# Reading side-chain changes in a nanobody against a colicin D immunity protein domain

The target was a colicin D immunity protein domain-containing protein, possibly just one domain of it. The site was mostly helical, with aromatic side chains lying alongside acidic ones.

Target sequence: MSIDLINLAKSAAKKEITADDFETKFFEGWRLEGESGVLAKDSKNIADCLYVIFDLAERYTSHPDRESYELDERALRAELEKALKNHGFL

Starting nanobody (VHH): EVQLVESGGGLVQPGRSLTLSCAASGFTVNDYLMGWYRQAPGKQRELVAAITPDNTYSADSVKGRFTISRDNAKNSIYLQMNSLRPEDTALYYCAASDLASPGKRYWGQGTQVTVSS

Co-folded model of the target and the binder:
């Protein structure tokens, strides 16, 4: 199911879903794949990309009073696009 | 209560090695996504390395030089830093995310690494 998480990140980078929807669905999917052991079966390239995407999703906030390490929606989309391109998914 | 305590930072010369430690309490490190991040002055915090039960990741800028590891008996993670360069100078943070309930990240207070002649 890890390619489903990659496809979710692609949708967010393309503005097909909101950043809030992406965050919610990504963590829900991550939890379900972790419980089933699917994440452990990913190729190295998929797993590496998903670690970067997980980091980005956790640093995203919709709050305007964000810390220097936190991302707004525009920054999240830009970082998702970069991560996906770097790992060959865009 | 979740706590992360980093140690092992210091002033070192270029080319030397340093080992950072992060002792965790309030959870089992093997159940979490654990990571090392760094933030240099005026720069955004960046992921350096991460470890789960099954996988590790290292950023391209440190690949081959830095190694993340875990000791479940001590409930700790480590960052072995070899061939240190001035550009590795930063505040290094341990971070933890619950793989079963993602969306909340815990941070340590950071340990300073300074690489200078």
């Amino acid at each position: 199911m890890s390619i489903d998480l990659i496809n979710l990140a692609k949708s967010a980078a393309k503005k097909e879903i909101t950043a809030d929807d992406f965050e919610t669905k990504f963590f829900e999917g991550w939890r379900l794949e972790g419980e089933s052991g699917v994440l452990a079966k990913d190729s190295k390239n998929i797993a590496d990309c998903l670690y970067v995407i997980f980091d980005l999703a956790e640093r995203y906030t919709s709050h305007p009073d964000r810390e220097s390490y936190e991302l707004d929606e525009r920054a999240l989309r830009a970082e998702l696009e970069k991560a996906l391109k770097n790992h060959g998914f865009l | 209560e979740v706590q992360l305590v980093e140690s092992g930072g210091g002033l070192v010369q270029p080319g030397r090695s340093l080992t950072l430690s992060c002792a965790a309490s309030g959870f089992t490190v093997n159940d979490y996504l654990m990571g090392w991040y760094r933030q240099a002055p005026g720069k955004q915090r960046e992921l350096v390395a991460a470890i789960t039960p099954d996988n590790t990741y290292s950023a391209d800028s440190v690949k081959g030089r830095f190694t993340i590891s875990r000791d479940n008996a001590k409930n700790s993670i480590y960052l072995q830093m070899n061939s240190l360069r001035p550009e590795d100078t930063a505040l290094y943070y341990c971070a933890a995310s619950d793989l079963a309930s993602p969306g909340k990240r815990y941070w340590g207070q950071g340990t300073q690494v300074t690489v200078s002649s």

All structures and outcomes here were computed, and none was measured. Numbering runs sequentially along each chain and follows no antibody scheme.

In the starting model, the binder's CDR2 lay against target Y51 and its neighbours, while CDR1 touched target Y51 and F54. CDR3 reached target F27, W30, F54, D55 and E58, and the framework met target D55 and Y69. Each variant was made from, and compared with, the best design so far, called the incumbent. Changes always refer to the binder.

## 1. S97->M

S97 in CDR3 rested against target F54 and hydrogen-bonded to target E58. With methionine there, the variant was expected to bind far more weakly than the incumbent, and serine stayed. The complex could not be modelled reliably, so it is only an inference that a long side chain without a hydroxyl fitted this spot poorly.

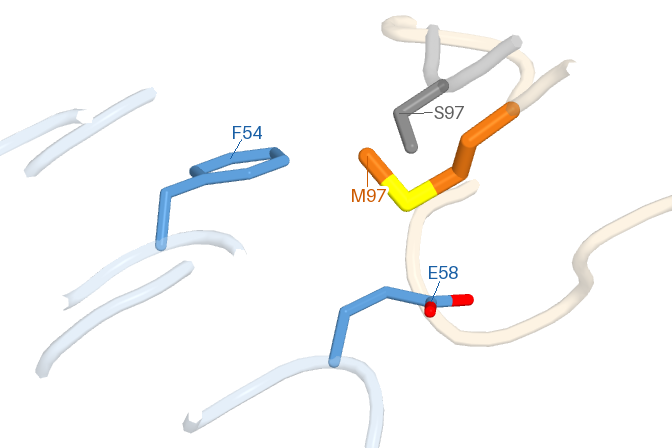
S97->M near target F54 and E58, with the old side chain in gray, the new one in orange and target residues in blue. Each close-up shows one of several predicted models, with close polar atoms joined by dashes; the text goes by what most predictions agree on, which may be fewer bonds.

## 2. L33->E

L33 in CDR1 lay against target Y51 and F54. Predicted binding worsened with glutamate, and the change was dropped. E33 still touched target F54 but no longer met target Y51. A carboxylate is costly to remove from water and probably made a poor cover for these rings.

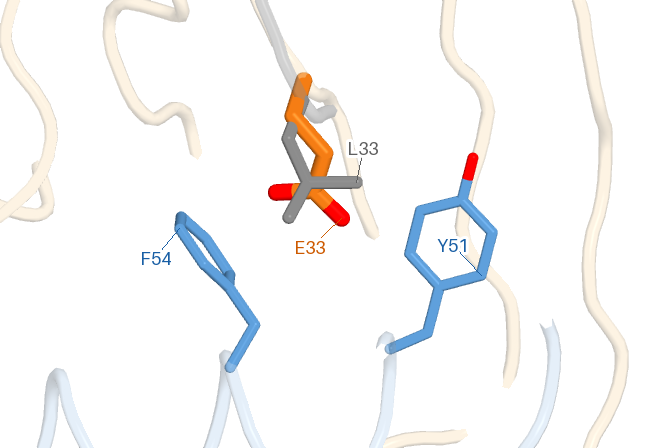
L33->E beside target Y51 and F54.

## 3. P102->D

P102 in CDR3 nestled against target F27 and F54. The aspartate variant was predicted to show weaker binding than the incumbent, so proline remained. No trustworthy binding geometry emerged. Plausibly, the change cost both a nonpolar surface suited to phenylalanines and the backbone restraint that proline gives a loop.

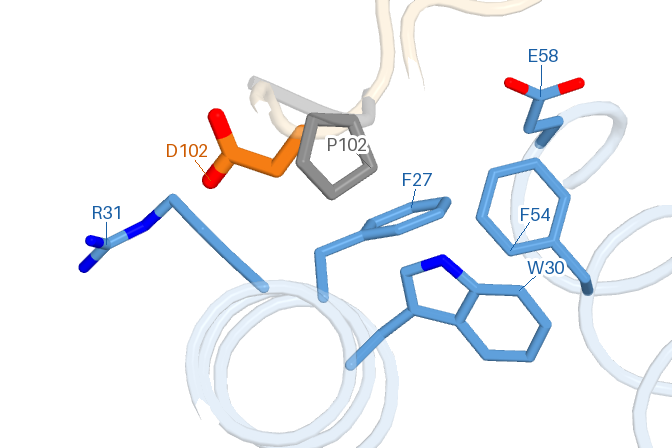
P102->D with target F27, W30, R31, F54 and E58.

## 4. S97->N

Asparagine replaced the serine that touched target F54 and hydrogen-bonded to target E58. Computed affinity moved downward, and S97 was kept. N97 still met target F54 but lacked the hydrogen bond, and binder R105 lost its salt bridge to target E58. Together with the methionine result, this suggested that the position needed serine's small size and that polarity alone was insufficient.

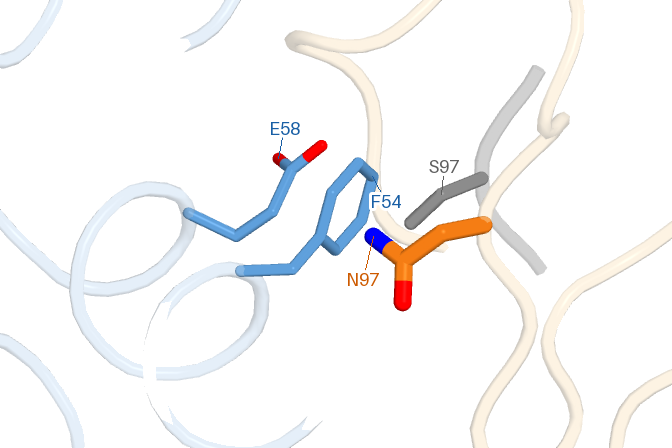
S97->N next to target F54 and E58.

## 5. N55->G

N55 in CDR2 leaned on target Y51. The glycine variant was expected to bind far more tightly, and it became the incumbent.

G55 hydrogen-bonded to target Y51 through its backbone. Binder A50 also came against that tyrosine and binder W107 gained a hydrogen bond to target Y69, while binder L99 lost contact with target W30. Glycine allows backbone angles that other residues disfavor, which may have let CDR2 settle around the tyrosine.

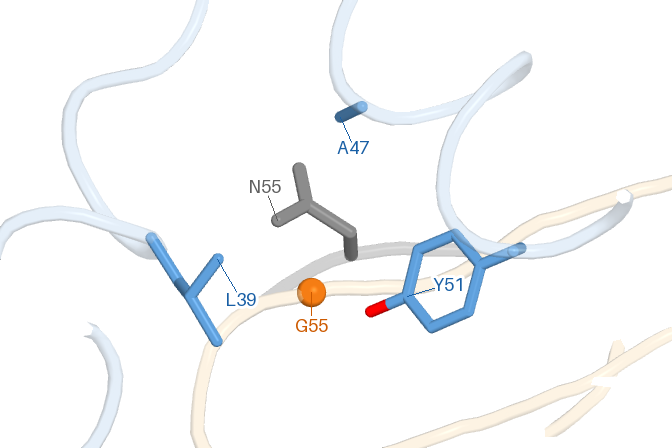
N55->G with target L39, A47 and Y51.

## 6. G55->W

Tryptophan replaced the glycine whose backbone bonded to target Y51. Modelled binding worsened, so G55 stayed. W55 touched target A47, D48 and Y51 and hydrogen-bonded to that aspartate. However, binder T52 lost its hydrogen bond to target Y51, and binder A50 lost contact with it too. The added surface apparently could not repay the disturbance to the loop's fit.

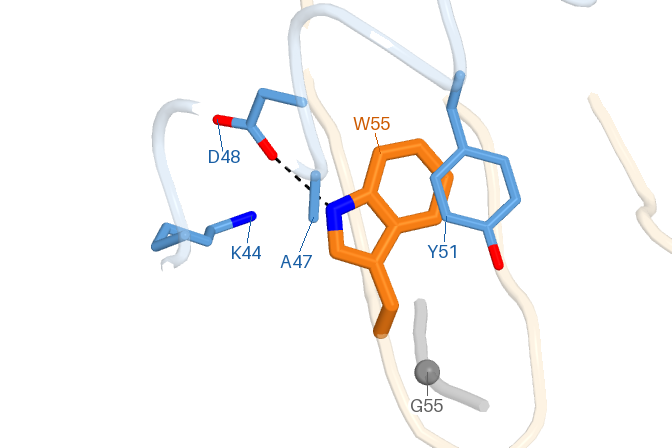
G55->W among target K44, A47, D48 and Y51.

## 7. A50->V

A50 in CDR2 sat against target Y51. The valine variant was predicted to show weaker binding and was set aside. V50 made no consistent target contact, and the losses elsewhere included the bond from binder G55 to target Y51 and the packing of binder L47 against target D55. The branched side chain probably shifted how the binder sat.

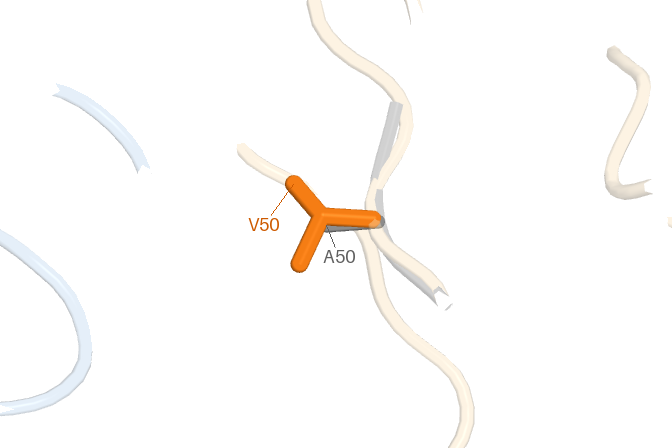
A50->V with the old binder laid onto the new pose and no target residue near enough to draw.

## 8. T52->N

T52 in CDR2 both touched and hydrogen-bonded to target Y51. Under the change to asparagine, computed affinity hardly moved, and the incumbent stood. N52 reproduced both interactions, suggesting that either compact polar side chain could do this job.

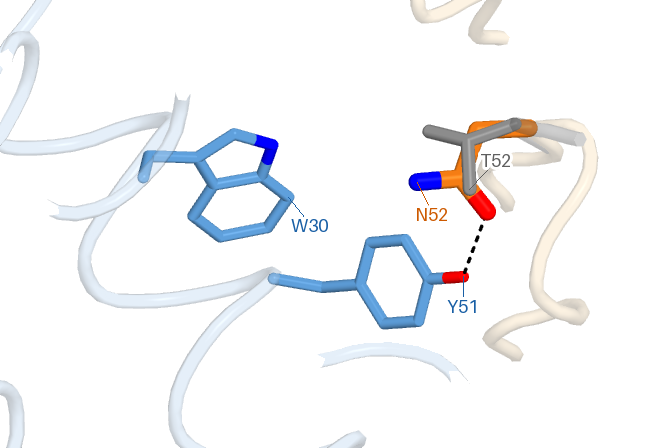
T52->N alongside target W30 and Y51.

## 9. R105->S

R105 in CDR3 lay against target D55 and E58, formed salt bridges with them and hydrogen-bonded to the aspartate's backbone. The serine variant was expected to bind more weakly and was not kept.

S105 offered only a hydrogen bond to target E58, and binder W107 lost its bond to target Y69. Serine seemingly gave too little in return for the lost contacts, although a single substitution could not show whether the charge itself mattered.

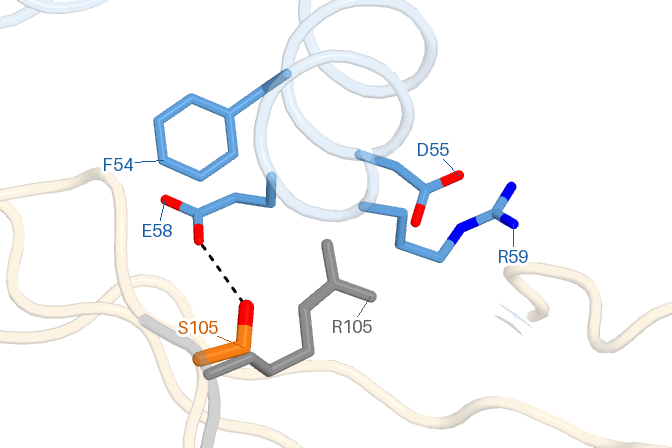
R105->S with target F54, D55, E58 and R59.

## 10. L99->G

In this incumbent, L99 of CDR3 pressed against target F54. Predicted binding worsened sharply with glycine, so leucine remained. G99 only grazed target F27 and F54. Binder P102 also came off target F54, and binder G103 lost its backbone bond to target E58. The leucine likely both covered aromatic surface and held the rest of the loop in position.

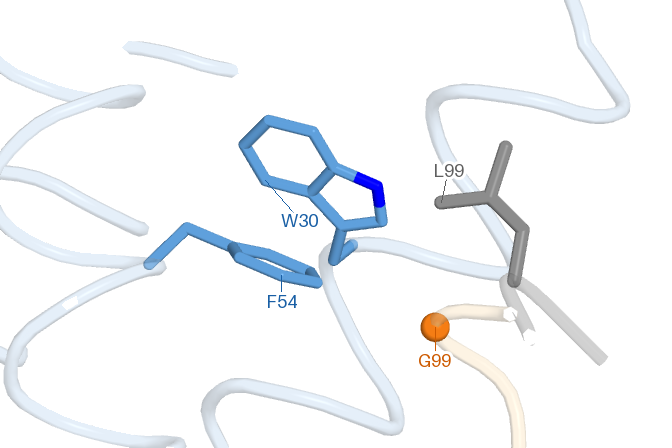
L99->G near target W30 and F54.

## 11. L33->F

Phenylalanine replaced the CDR1 leucine lying against target Y51 and F54. This variant was predicted to show stronger binding and became the incumbent, now carrying N55->G + L33->F.

F33 kept the same partners, although binder A50 lost contact with target Y51 and binder P102 with target F54. A broad ring probably matched the aromatic patch better than leucine did. A preference for nonpolar surface would also account for the glutamate result.

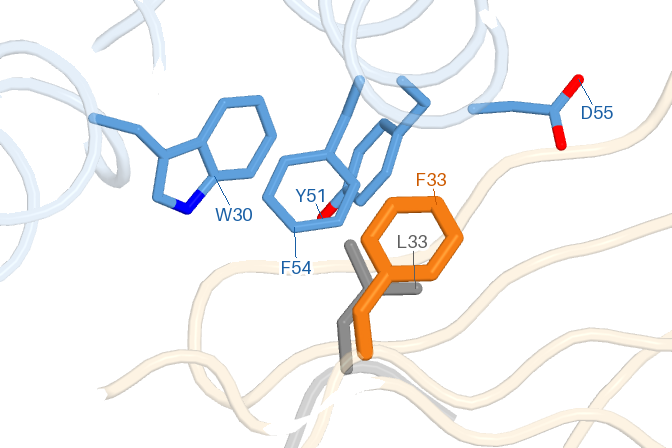
L33->F amid target W30, Y51, F54 and D55.

## 12. R105->G

R105 still formed salt bridges with target D55 and E58 and bonded to the aspartate's backbone, but it now also lay against the like-charged target R59. With glycine, computed affinity moved upward, and the change joined the incumbent.

The backbones of binder G105 and K104 both gained hydrogen bonds to target E58. Binder R45 met target Y69, while binder W107 traded its bond to that tyrosine for contact with target R59. Relief of charge repulsion may have helped, but serine had also removed the charge and fared worse, albeit in an earlier incumbent. More likely, glycine's flexibility let the loop present its backbone to the glutamate.

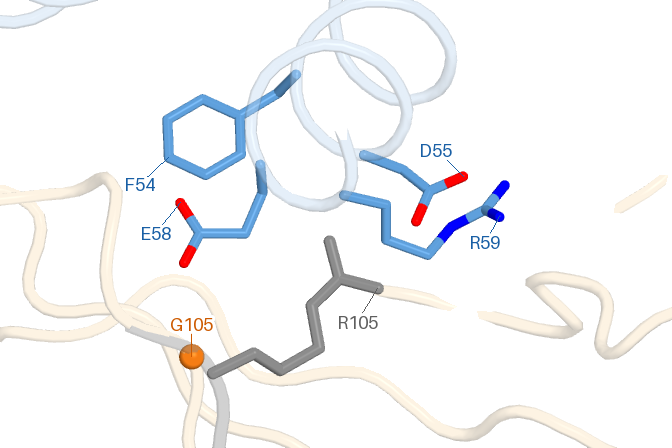
R105->G beside target F54, D55, E58 and R59.

## 13. Y57->K

Y57 in CDR2 stretched across target D48, Y51 and V52. The lysine variant was expected to bind far more weakly, and tyrosine stayed. K57 touched the same residues, and binder A50 and D54 even gained contacts, so the contact pattern did not explain the drop. Perhaps a flexible, charged chain could not replace a flat ring, even with an acid nearby.

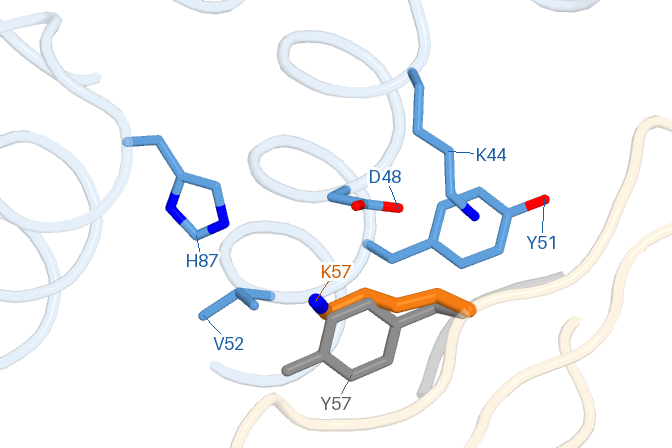
Y57->K with target K44, D48, Y51, V52 and H87.

## 14. T56->Y

T56 in CDR2 hydrogen-bonded to target K44 through its backbone. Modelled binding held about level with tyrosine, leaving the incumbent in place. Y56 made a backbone bond to target Y51 instead. Binder D54 picked up target A40, and binder W107 lost target R59. Because the position worked through its main chain, the side chain probably mattered little.

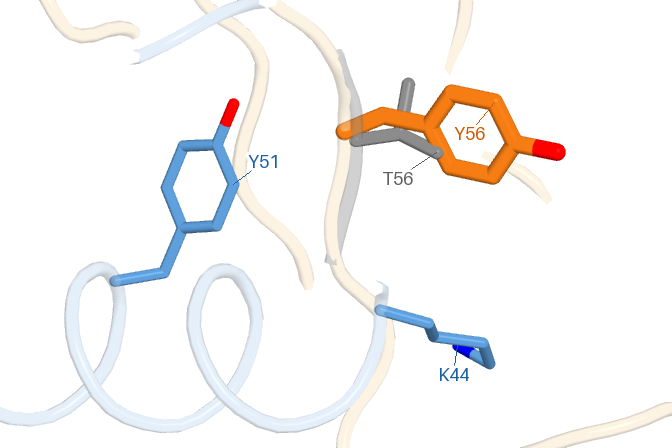
T56->Y near target K44 and Y51.

## 15. T56->D

Aspartate replaced the same threonine, whose backbone bonded to target K44. The variant was predicted to bind roughly on par with the incumbent and was not adopted. D56 preserved the backbone bond but formed no salt bridge with the lysine. An opposite charge nearby apparently added little without a direct pairing.

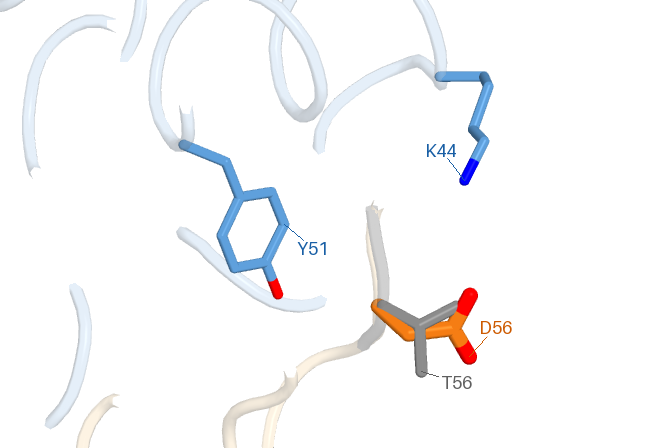
T56->D near target K44 and Y51.

## 16. G103->E

G103 in CDR3 made a backbone hydrogen bond to target E58. Under the change to glutamate, computed affinity fell, and glycine was retained. E103 scarcely reached target E58, and binder K104 lost its backbone bond to that residue as well. Repulsion between the acids, reduced backbone freedom or both could have unsettled this stretch.

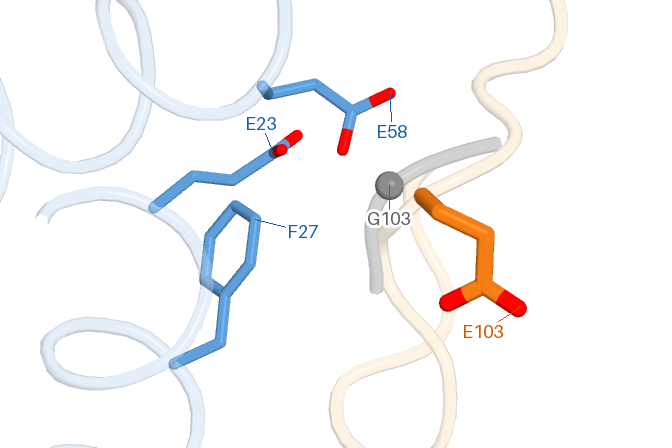
G103->E with target E23, F27 and E58.

## 17. A100->Q

A100 in CDR3 only brushed target R31. The glutamine variant was expected to bind about as tightly as the incumbent, so alanine stayed. Q100 made fuller contact with target R31, but any benefit may have been offset by the cost of ordering a flexible polar side chain.

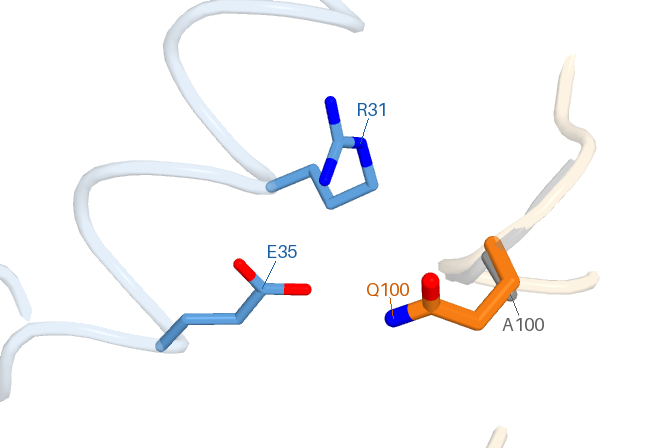
A100->Q beside target R31 and E35.

## 18. L99->W

L99 now lay against both W30 and F54 of the target. Predicted binding worsened greatly with tryptophan, and the change was discarded. W99 kept those partners and added target R31, but binder G103 and K104 lost their backbone bonds to target E58. Glycine here had also broken the G103 bond, suggesting that too much bulk and too little both misplaced CDR3.

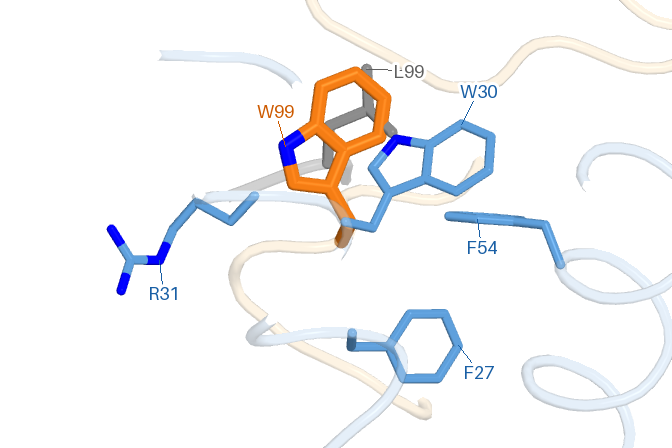
L99->W among target F27, W30, R31 and F54.

## 19. D54->I

Binder D54 in CDR2 touched target L39. The isoleucine variant was predicted to show much the same binding, and the incumbent stood. I54 contacted target L39 and A40, and binder A50 regained target Y51. A nonpolar side chain suited those neighbours chemically, but this spot seemingly contributed little either way.

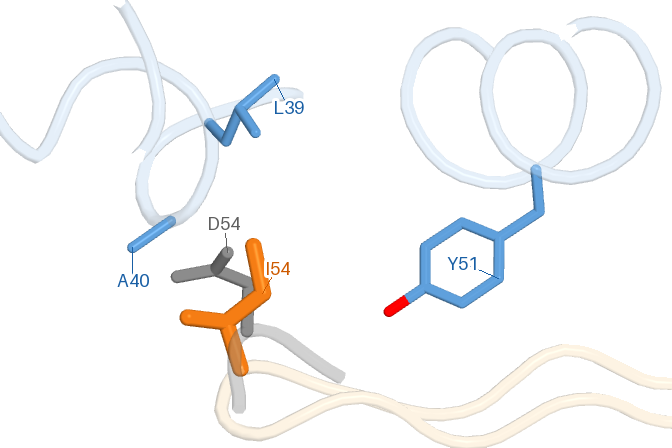
D54->I with target L39, A40 and Y51.

## The best design and what the predictions favor

The best design carried L33->F + N55->G + R105->G. It was predicted to bind far better than the start, and its interface was modelled with confidence.

Final sequence: EVQLVESGGGLVQPGRSLTLSCAASGFTVNDYFMGWYRQAPGKQRELVAAITPDGTYSADSVKGRFTISRDNAKNSIYLQMNSLRPEDTALYYCAASDLASPGKGYWGQGTQVTVSS

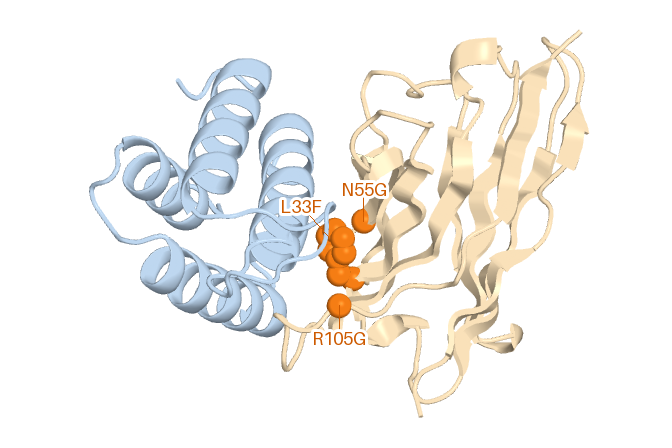
The whole final complex, with the target in pale blue, the binder in pale orange and side chains that differ from the start as orange spheres.

Around target Y51 and F54, the predictions favor aromatic cover from binder F33 and Y57, together with a close-fitting CDR2. That means glycine at binder position 55, alanine at 50 and a compact hydrogen-bonding residue, threonine or asparagine, at 52. Across target F27, W30 and F54, they favor the moderately sized nonpolar side chains of binder L99 and P102.

At target E58, they favor the small hydroxyl side chain of binder S97 and backbone hydrogen bonds from binder positions 103 to 105, with glycine at both ends. That arrangement ranked above the one with arginine salt bridges. The final model also placed binder Y37 and L47 at target D55, binder R45 and W107 at target Y69, and binder K63 in a salt bridge with target D48, but these framework positions were never varied. Binder positions 54, 56 and 100 accepted the changes tried without clear gain.

The predictions argue against replacing the packing residues at binder positions 33, 57 and 102 with charged ones, adding bulk at 50, 55, 97 or 99, removing the side chain at 99, and placing an acid at 103. Extra contacts were a poor trade when they cost the hydrogen bonds to target Y51 or E58.